The target is an ASCH domain-containing protein: MLYKVKAKFHEDLLKEFFKKLTDGTIENQKPDGLEMINSMKKAKIVEANSVAWYEQCFCETPLNHERTTVYDRYFTEFETTLVDEAKDDIIGDSFWEYMEVL

The starting binder is a nanobody: EVQLVESGGGLVQPGGSLTLSCAASGFTFSDYDIAWYRQAPGKKRELVAGIDIRGARLYMDSVKGRFTISRDNAKNSVYLQMNSLRAEDTAVYYCATNLAKNGGPYKEEKVDLWGQGTLVTVSS

In silico complex, binder last:
Amino acid sequence: MLYKVKAKFHEDLLKEFFKKLTDGTIENQKPDGLEMINSMKKAKIVEANSVAWYEQCFCETPLNHERTTVYDRYFTEFETTLVDEAKDDIIGDSFWEYMEVL
Amino acid sequence: EVQLVESGGGLVQPGGSLTLSCAASGFTFSDYDIAWYRQAPGKKRELVAGIDIRGARLYMDSVKGRFTISRDNAKNSVYLQMNSLRAEDTAVYYCATNLAKNGGPYKEEKVDLWGQGTLVTVSS
């Protein structure tokens, strides 16, 4: 299942989030750690405090494991759309690069 | 005992709007994910939108941008705001949940509680 995701991020928690994305904490999480990292590397800031990306999930509930273990601490107002394919249509600054310089 | 009751269906012109409501009773509504399904005449019942216990929303691509799902746990209710309605939105709309909590209600085979349905007709 492929989802187009939009959520609001907590600015004051982004340093903590980026540490987990880069220190092995998320990378070593099974089964979704690498997919989360790849998704965050492609995520774009689309509005004030909002990011969007495409993420693959084979869960019955969209992104349930990713959200309960990682994302729900760092994001709110999740909105997902089930889509057939990822498109190159998300316009904005890189979220990964934004977090790198914090 | 436990039940889901839809309301708010009716006849509306293309481009019009309707708000559907789903009221729950007999269980602690805030502990469950809720989905809206629809079934058009001669078609399979299909997922339309969902909302989980933390307020995360799911939409099918065909309704994204036109439909908005929301929940009010104090009123044990979920709402589906339907805007820019089209003829292909004509269907019986059902709210649904999985009381067994062995998955979300986002696949029909996981649903174990259905409402009775409310008819939406979009006709010029």

Residues are numbered sequentially along each chain, not by an antibody scheme. All structures and binding changes here are computed, not measured.

The nanobody's CDR2 loop runs along a target strand, where binder Arg57 and Tyr59 form backbone hydrogen bonds with target Phe78, Thr80 and Leu82. Nearby, binder Asp52 and Arg54 form salt bridges with Arg67 and Asp72 in a helical part of the target. CDR3 meets a target loop at Glu60, Thr61 and Pro62. Each trial mutates the template, meaning the best design so far.

## Trial 1: Tyr59Gln and Tyr106Gln

Besides pairing with the strand, binder Tyr59 rests against target Glu79, while binder Tyr106 covers target Thr61 and Pro62. With both changed to glutamine, the binder is predicted to grip far worse, and the template stays. No reliable complex emerges. Losing aromatic surface may be the cause, but neither mutation can be blamed alone.

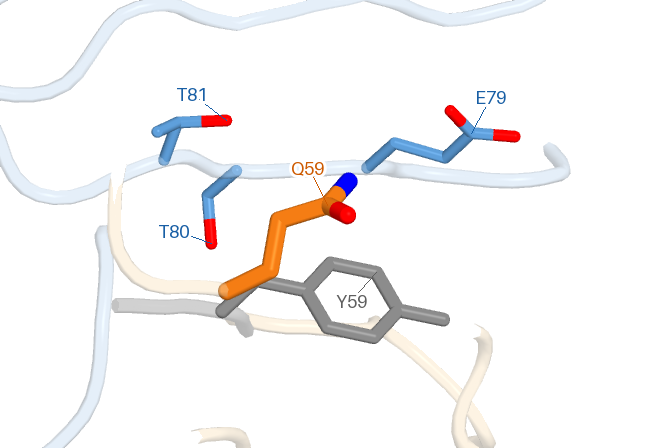
Tyr59Gln beside target Glu79, Thr80 and Thr81, with the old side chain gray, the new one orange and target residues blue. These views use one predicted model apiece and draw its polar contacts as dashes; the text follows the consensus of the predictions, so the two can differ.

## Trial 2: Arg54Met and Gly103Gln

Binder Arg54 pairs with target Asp72 but lies near the like-charged Arg67; binder Gly103 grazes target Glu60 and Thr61. Binding of this variant is expected to fall sharply, so it is dropped. Its placement is uncertain, but losing the salt bridge plausibly outweighs any relief from repulsion.

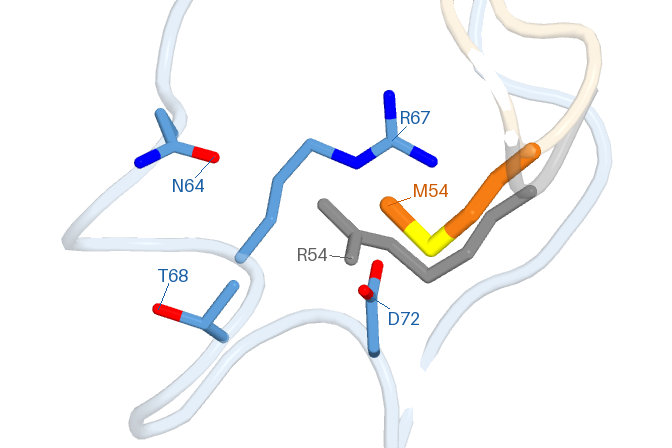
Arg54Met near target Asn64, Arg67, Thr68 and Asp72.

## Trial 3: Ala56Ser

Binder Ala56 touches target Phe78. The computed effect of serine is essentially neutral, leaving the template unchanged. Ser56 keeps that contact and adds a hydrogen bond to target Arg67, which may only repay the cost of displacing water.

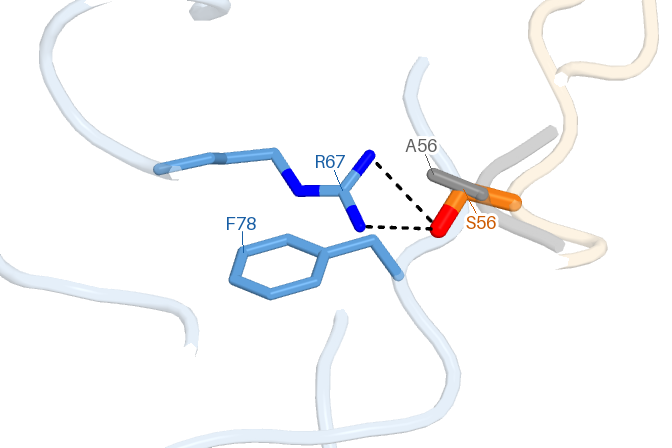
Ala56Ser with target Arg67 and Phe78.

## Trial 4: Leu58His

Binder Leu58 sits against target Tyr3, Pro62 and Thr80. Modelling suggests that histidine enhances recognition, and it joins the template.

His58 still touches Tyr3 and Pro62, reaches target Thr81 and Leu82, and hydrogen-bonds to both the backbone and side chain of Thr80. A ring that combines packing with polar bonding seems to suit this strand edge, even though binder Arg57 loses a hydrogen bond to Thr80 and binder Met60 leaves Leu82.

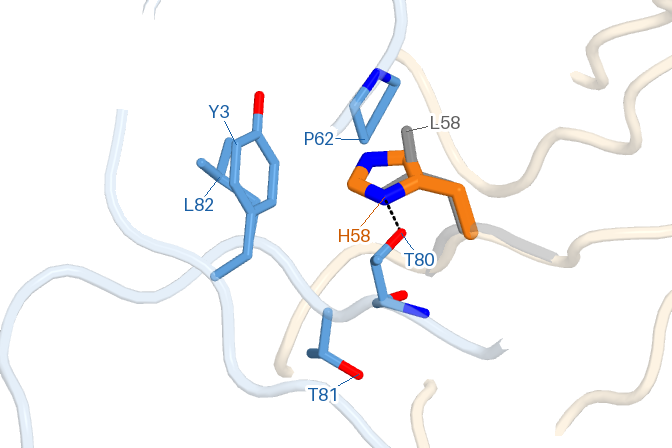
Leu58His among target Tyr3, Pro62, Thr80, Thr81 and Leu82.

## Trial 5: Asp52Asn and Arg54Ser

Binder Asp52 and Arg54 bridge to target Arg67 and Asp72, respectively. With both charges removed, the predicted grip is far weaker, and the template stands. The variant cannot be placed confidently, which suggests that one or both salt bridges help anchor CDR2.

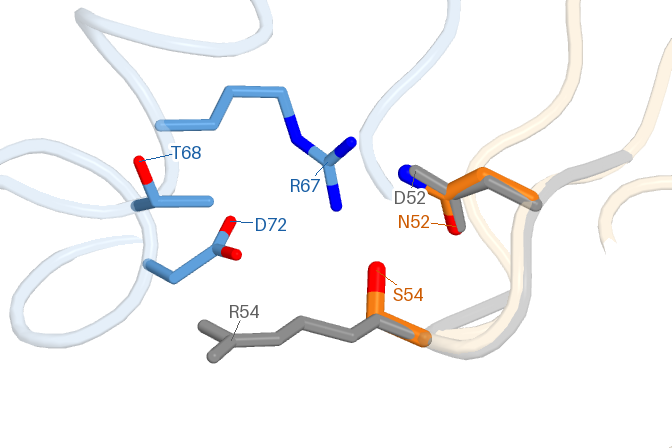
Asp52Asn and Arg54Ser, laid onto the template's pose, near target Arg67, Thr68 and Asp72.

## Trial 6: Asp31Asn and His58Leu

Binder Asp31, in CDR1, has no lasting target contact, while His58 hydrogen-bonds to target Thr80. Binding is expected to decrease, so neither mutation is kept. Leucine restores the earlier contacts, including those of binder Arg57 and Met60, but its side chain cannot hydrogen-bond. Because this undoes trial 4, position 58 is the likelier cause.

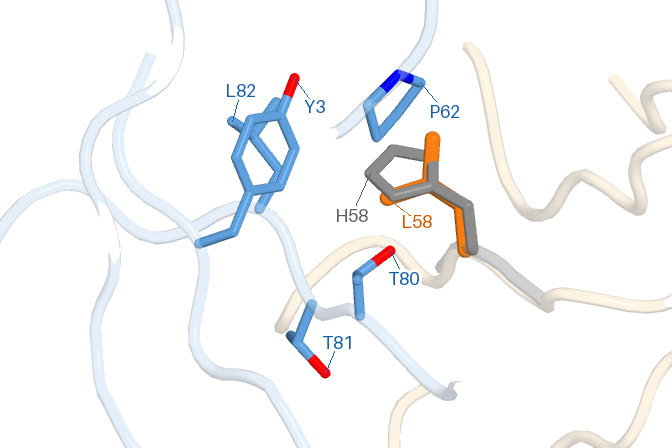
His58Leu among target Tyr3, Pro62, Thr80, Thr81 and Leu82.

## Trial 7: Asp52Glu and Tyr106Phe

Binder Asp52 pairs with target Arg67, and binder Tyr106 lies over target Thr61 and Pro62. The computed effect is favorable, and both mutations enter the template.

Glu52 preserves the salt bridge, while Phe106 touches only Thr61. Binder His58 now packs against target Thr80, giving up its bond to that residue's backbone and its contacts with Tyr3 and Leu82. The longer acid may reach Arg67 more comfortably, or the ring may sit better without its hydroxyl; this trial cannot separate the two.

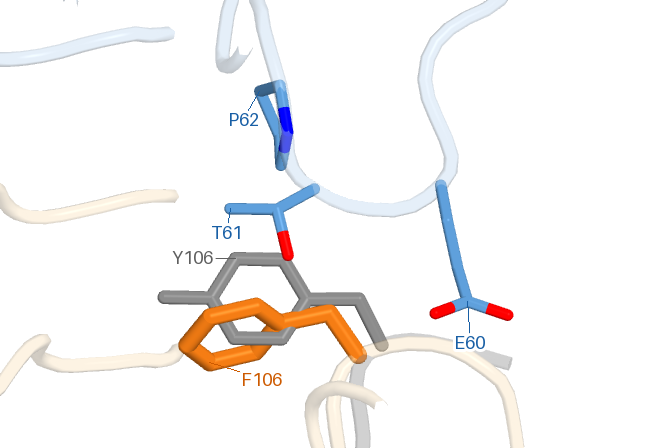
Tyr106Phe beside target Glu60, Thr61 and Pro62.

## Trial 8: Lys107Arg

Binder Lys107, in CDR3, leans on target Glu60. Modelling suggests that arginine leaves recognition about the same, so lysine stays. Arg107 keeps the contact and adds a hydrogen bond to the backbone of target Cys59, perhaps offset by the cost of ordering a flexible side chain.

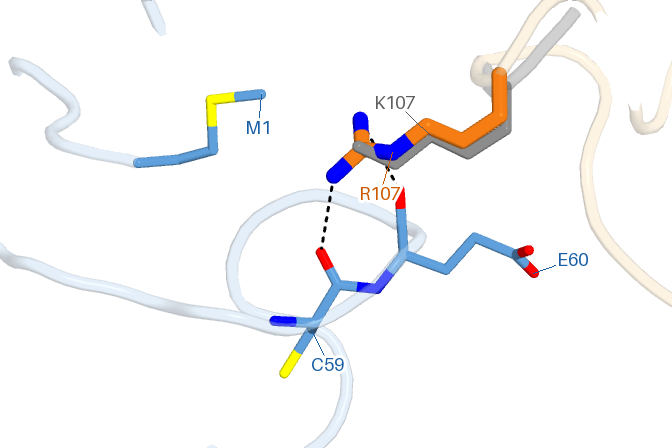
Lys107Arg near target Met1, Cys59 and Glu60.

## Trial 9: Ala56Trp and His58Ser

Binder Ala56 contacts target Phe78, and binder His58 engages target Pro62 and Thr80. With these mutations, the binder is predicted to grip far worse, and both are discarded. No dependable pose is found. Tryptophan may crowd the interface, while serine is probably too short to replace the histidine ring.

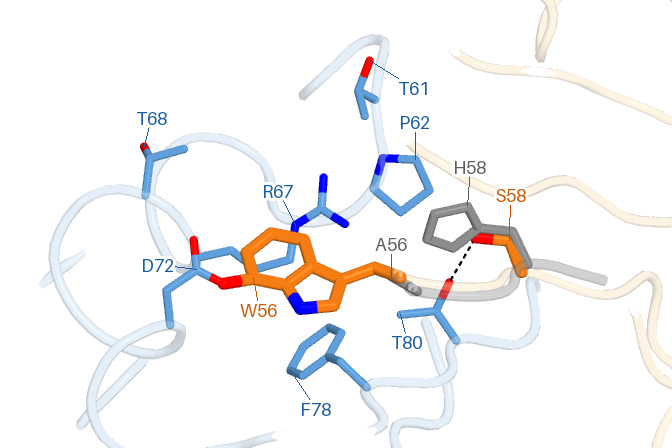
Ala56Trp and His58Ser with target Thr61, Pro62, Arg67, Phe78 and Thr80.

## Trial 10: Gly104Leu

Binder Gly104, in CDR3, now only brushes target Glu60 and Thr61. With leucine there, binding is expected to drop far below the template's, so glycine remains. Leu104 contacts target Thr61 and Asn64, but binder Phe106 loses its packing against Thr61, as does binder Lys110 against Glu60. The added bulk apparently unsettles the loop.

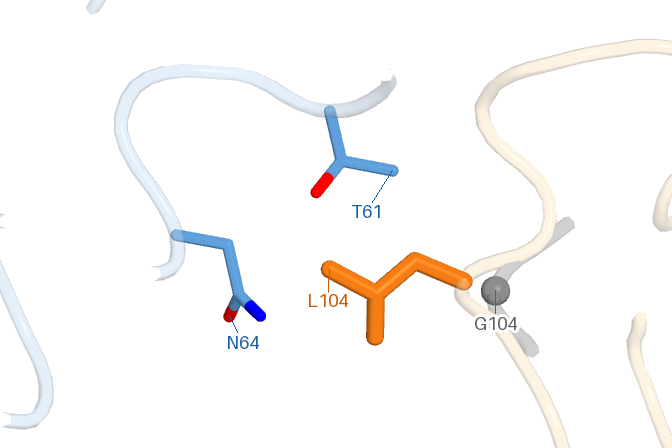
Gly104Leu beside target Thr61 and Asn64.

## Trial 11: Gly104Tyr

The same lightly touching glycine becomes tyrosine. The computed effect is unfavorable, though milder than with leucine, and the template holds. Tyr104 meets target Thr61 and hydrogen-bonds to Asn64, but binder His58 and Lys110 lose packing against target Thr80 and Glu60. Again, a larger residue seems to gain contacts at the expense of existing ones.

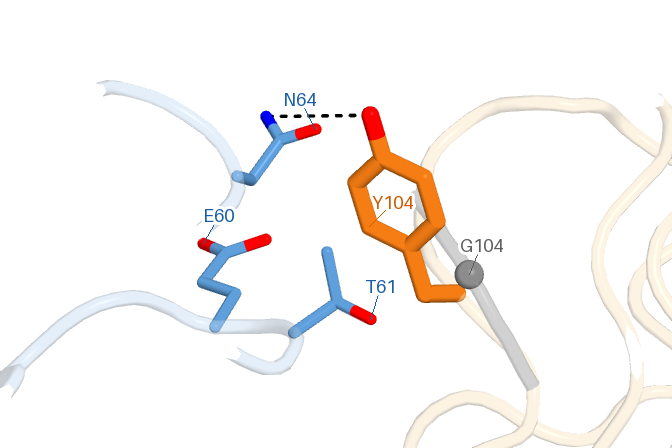
Gly104Tyr beside target Glu60, Thr61 and Asn64.

## Trial 12: Glu52Asn and His58Trp

Binder Glu52 bridges to target Arg67, and binder His58 fits against target Pro62 and Thr80. Modelling suggests that the pair severely hinders recognition, so it is set aside. Without a trustworthy pose, the lost charge and the oversized ring are both plausible causes.

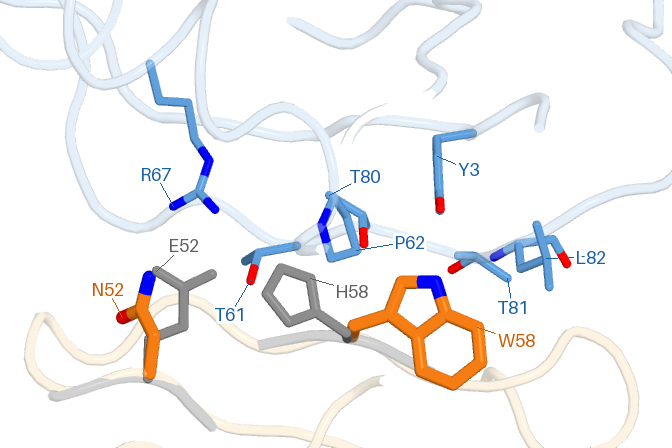
Glu52Asn and His58Trp, laid onto the template's pose, near target Tyr3, Pro62, Arg67 and Thr80.

## Trial 13: Ile34Met and Ile53Ser

Neither binder Ile34, in CDR1, nor Ile53, in CDR2, touches the target consistently. With both mutations, the binder is predicted to grip better, and it becomes the template. The new residues make no stable target contact either, so contacts do not explain the gain. An indirect effect on loop shape is possible.

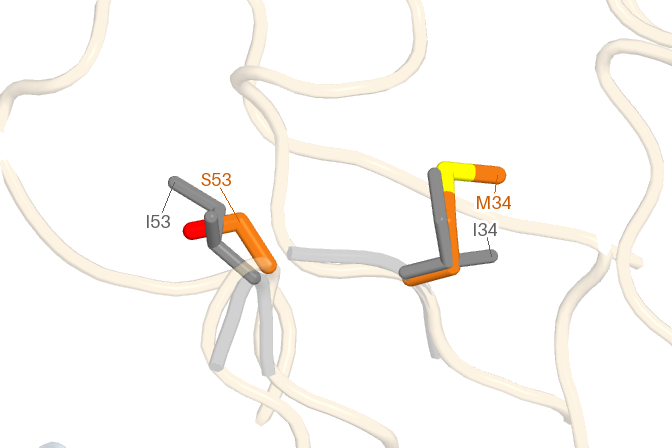
Ile34Met and Ile53Ser, with no target residue close enough to draw.

## Trial 14: Ala100Ile and Lys107Arg

In CDR3, binder Ala100 has no regular target partner, while Lys107 touches target Glu60. Binding is expected to stay level with the template, which is retained. Ile100 finds no partner and Arg107 keeps the Glu60 contact, so the target probably sees little difference.

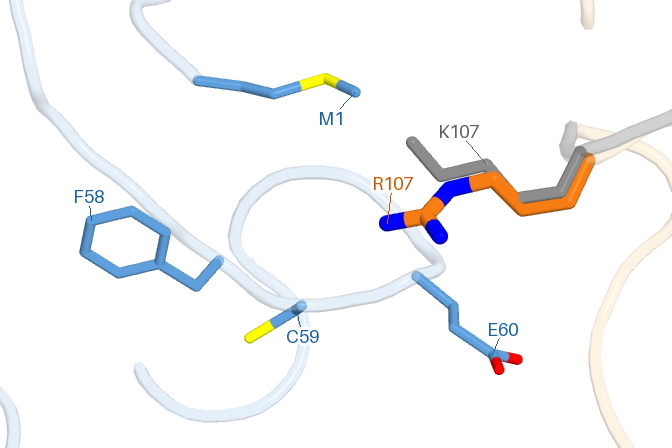
Lys107Arg near target Met1, Phe58, Cys59 and Glu60.

## Trial 15: Ala56Gly and Gly103Tyr

Binder Ala56 now only skims target Arg67 and Phe78, and binder Gly103 grazes target Glu60. The computed effect is unfavorable, and neither mutation is carried forward. Gly56 makes the same faint contacts, Tyr103 settles against Glu60, and binder Arg54 gains contact with Arg67 and a hydrogen bond to target Thr68. These additions do not clearly explain the loss; adding one glycine and removing another may alter the loops' preferred shapes.

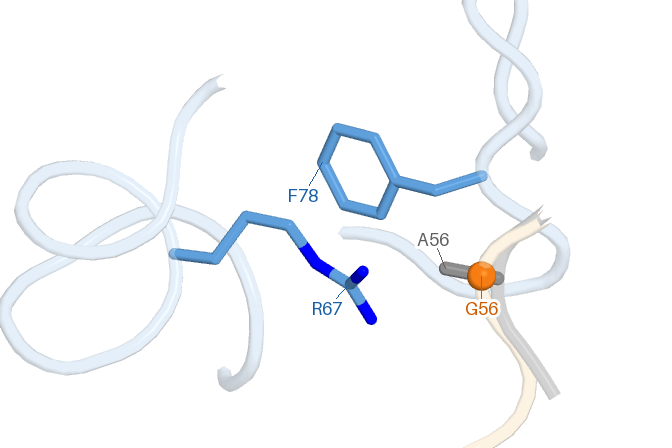
Ala56Gly with target Arg67 and Phe78.

## Trial 16: Lys107Arg

Binder Lys107, still against target Glu60, is mutated alone in the current template. Modelling suggests no real effect on recognition, and lysine is kept. The hydrogen bond to the backbone of target Cys59 returns, but either positive side chain appears to serve equally well.

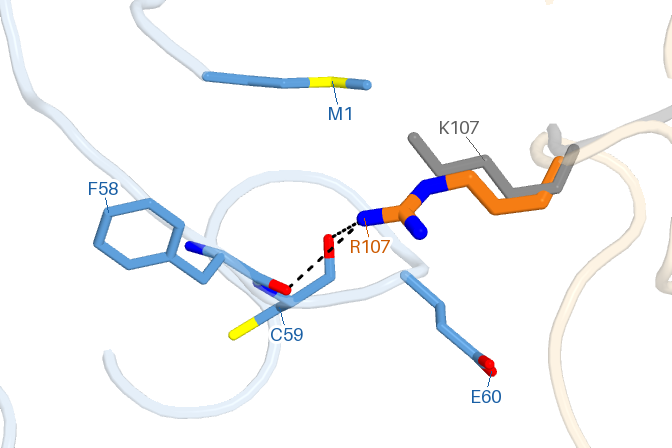
Lys107Arg with target Met1, Phe58, Cys59 and Glu60.

## What the predictions favor

The best design carries Ile34Met, Asp52Glu, Ile53Ser, Leu58His and Tyr106Phe: EVQLVESGGGLVQPGGSLTLSCAASGFTFSDYDMAWYRQAPGKKRELVAGIESRGARHYMDSVKGRFTISRDNAKNSVYLQMNSLRAEDTAVYYCATNLAKNGGPFKEEKVDLWGQGTLVTVSS

It is predicted to bind far better than the starting nanobody, and its interface is modelled with confidence.

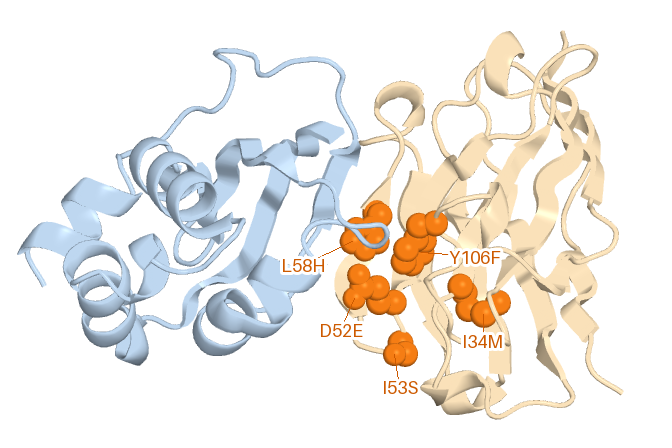
The final complex, with the target pale blue, the binder pale orange and the mutated side chains as orange spheres.

The predictions favor a binder that pairs its backbone with the target strand through Arg57 and Tyr59. Binder Arg57 and framework Lys64 supply positive charge for target Glu79. At binder position 58, histidine is preferred to leucine, probably because it both packs against target Pro62 and hydrogen-bonds to Thr80. It is the only gain traced to a single mutation.

Beside the strand, the favored design places an acid at 52 against target Arg67 and arginine at 54 against target Asp72. In CDR3, it keeps glycine at 104, an aromatic ring at 106 against target Thr61, and positive residues at 107 and 110 beside target Glu60. Glu52 with Phe106, and Met34 with Ser53, are supported only as pairs.

The predictions argue against bulk at 104. On the less direct evidence of paired mutations, they also discourage neutralizing 52 or 54, removing the rings at 59 and 106, enlarging 103, or greatly changing size at 56 and 58. An extra contact is not enough to improve predicted binding, especially when it displaces existing ones.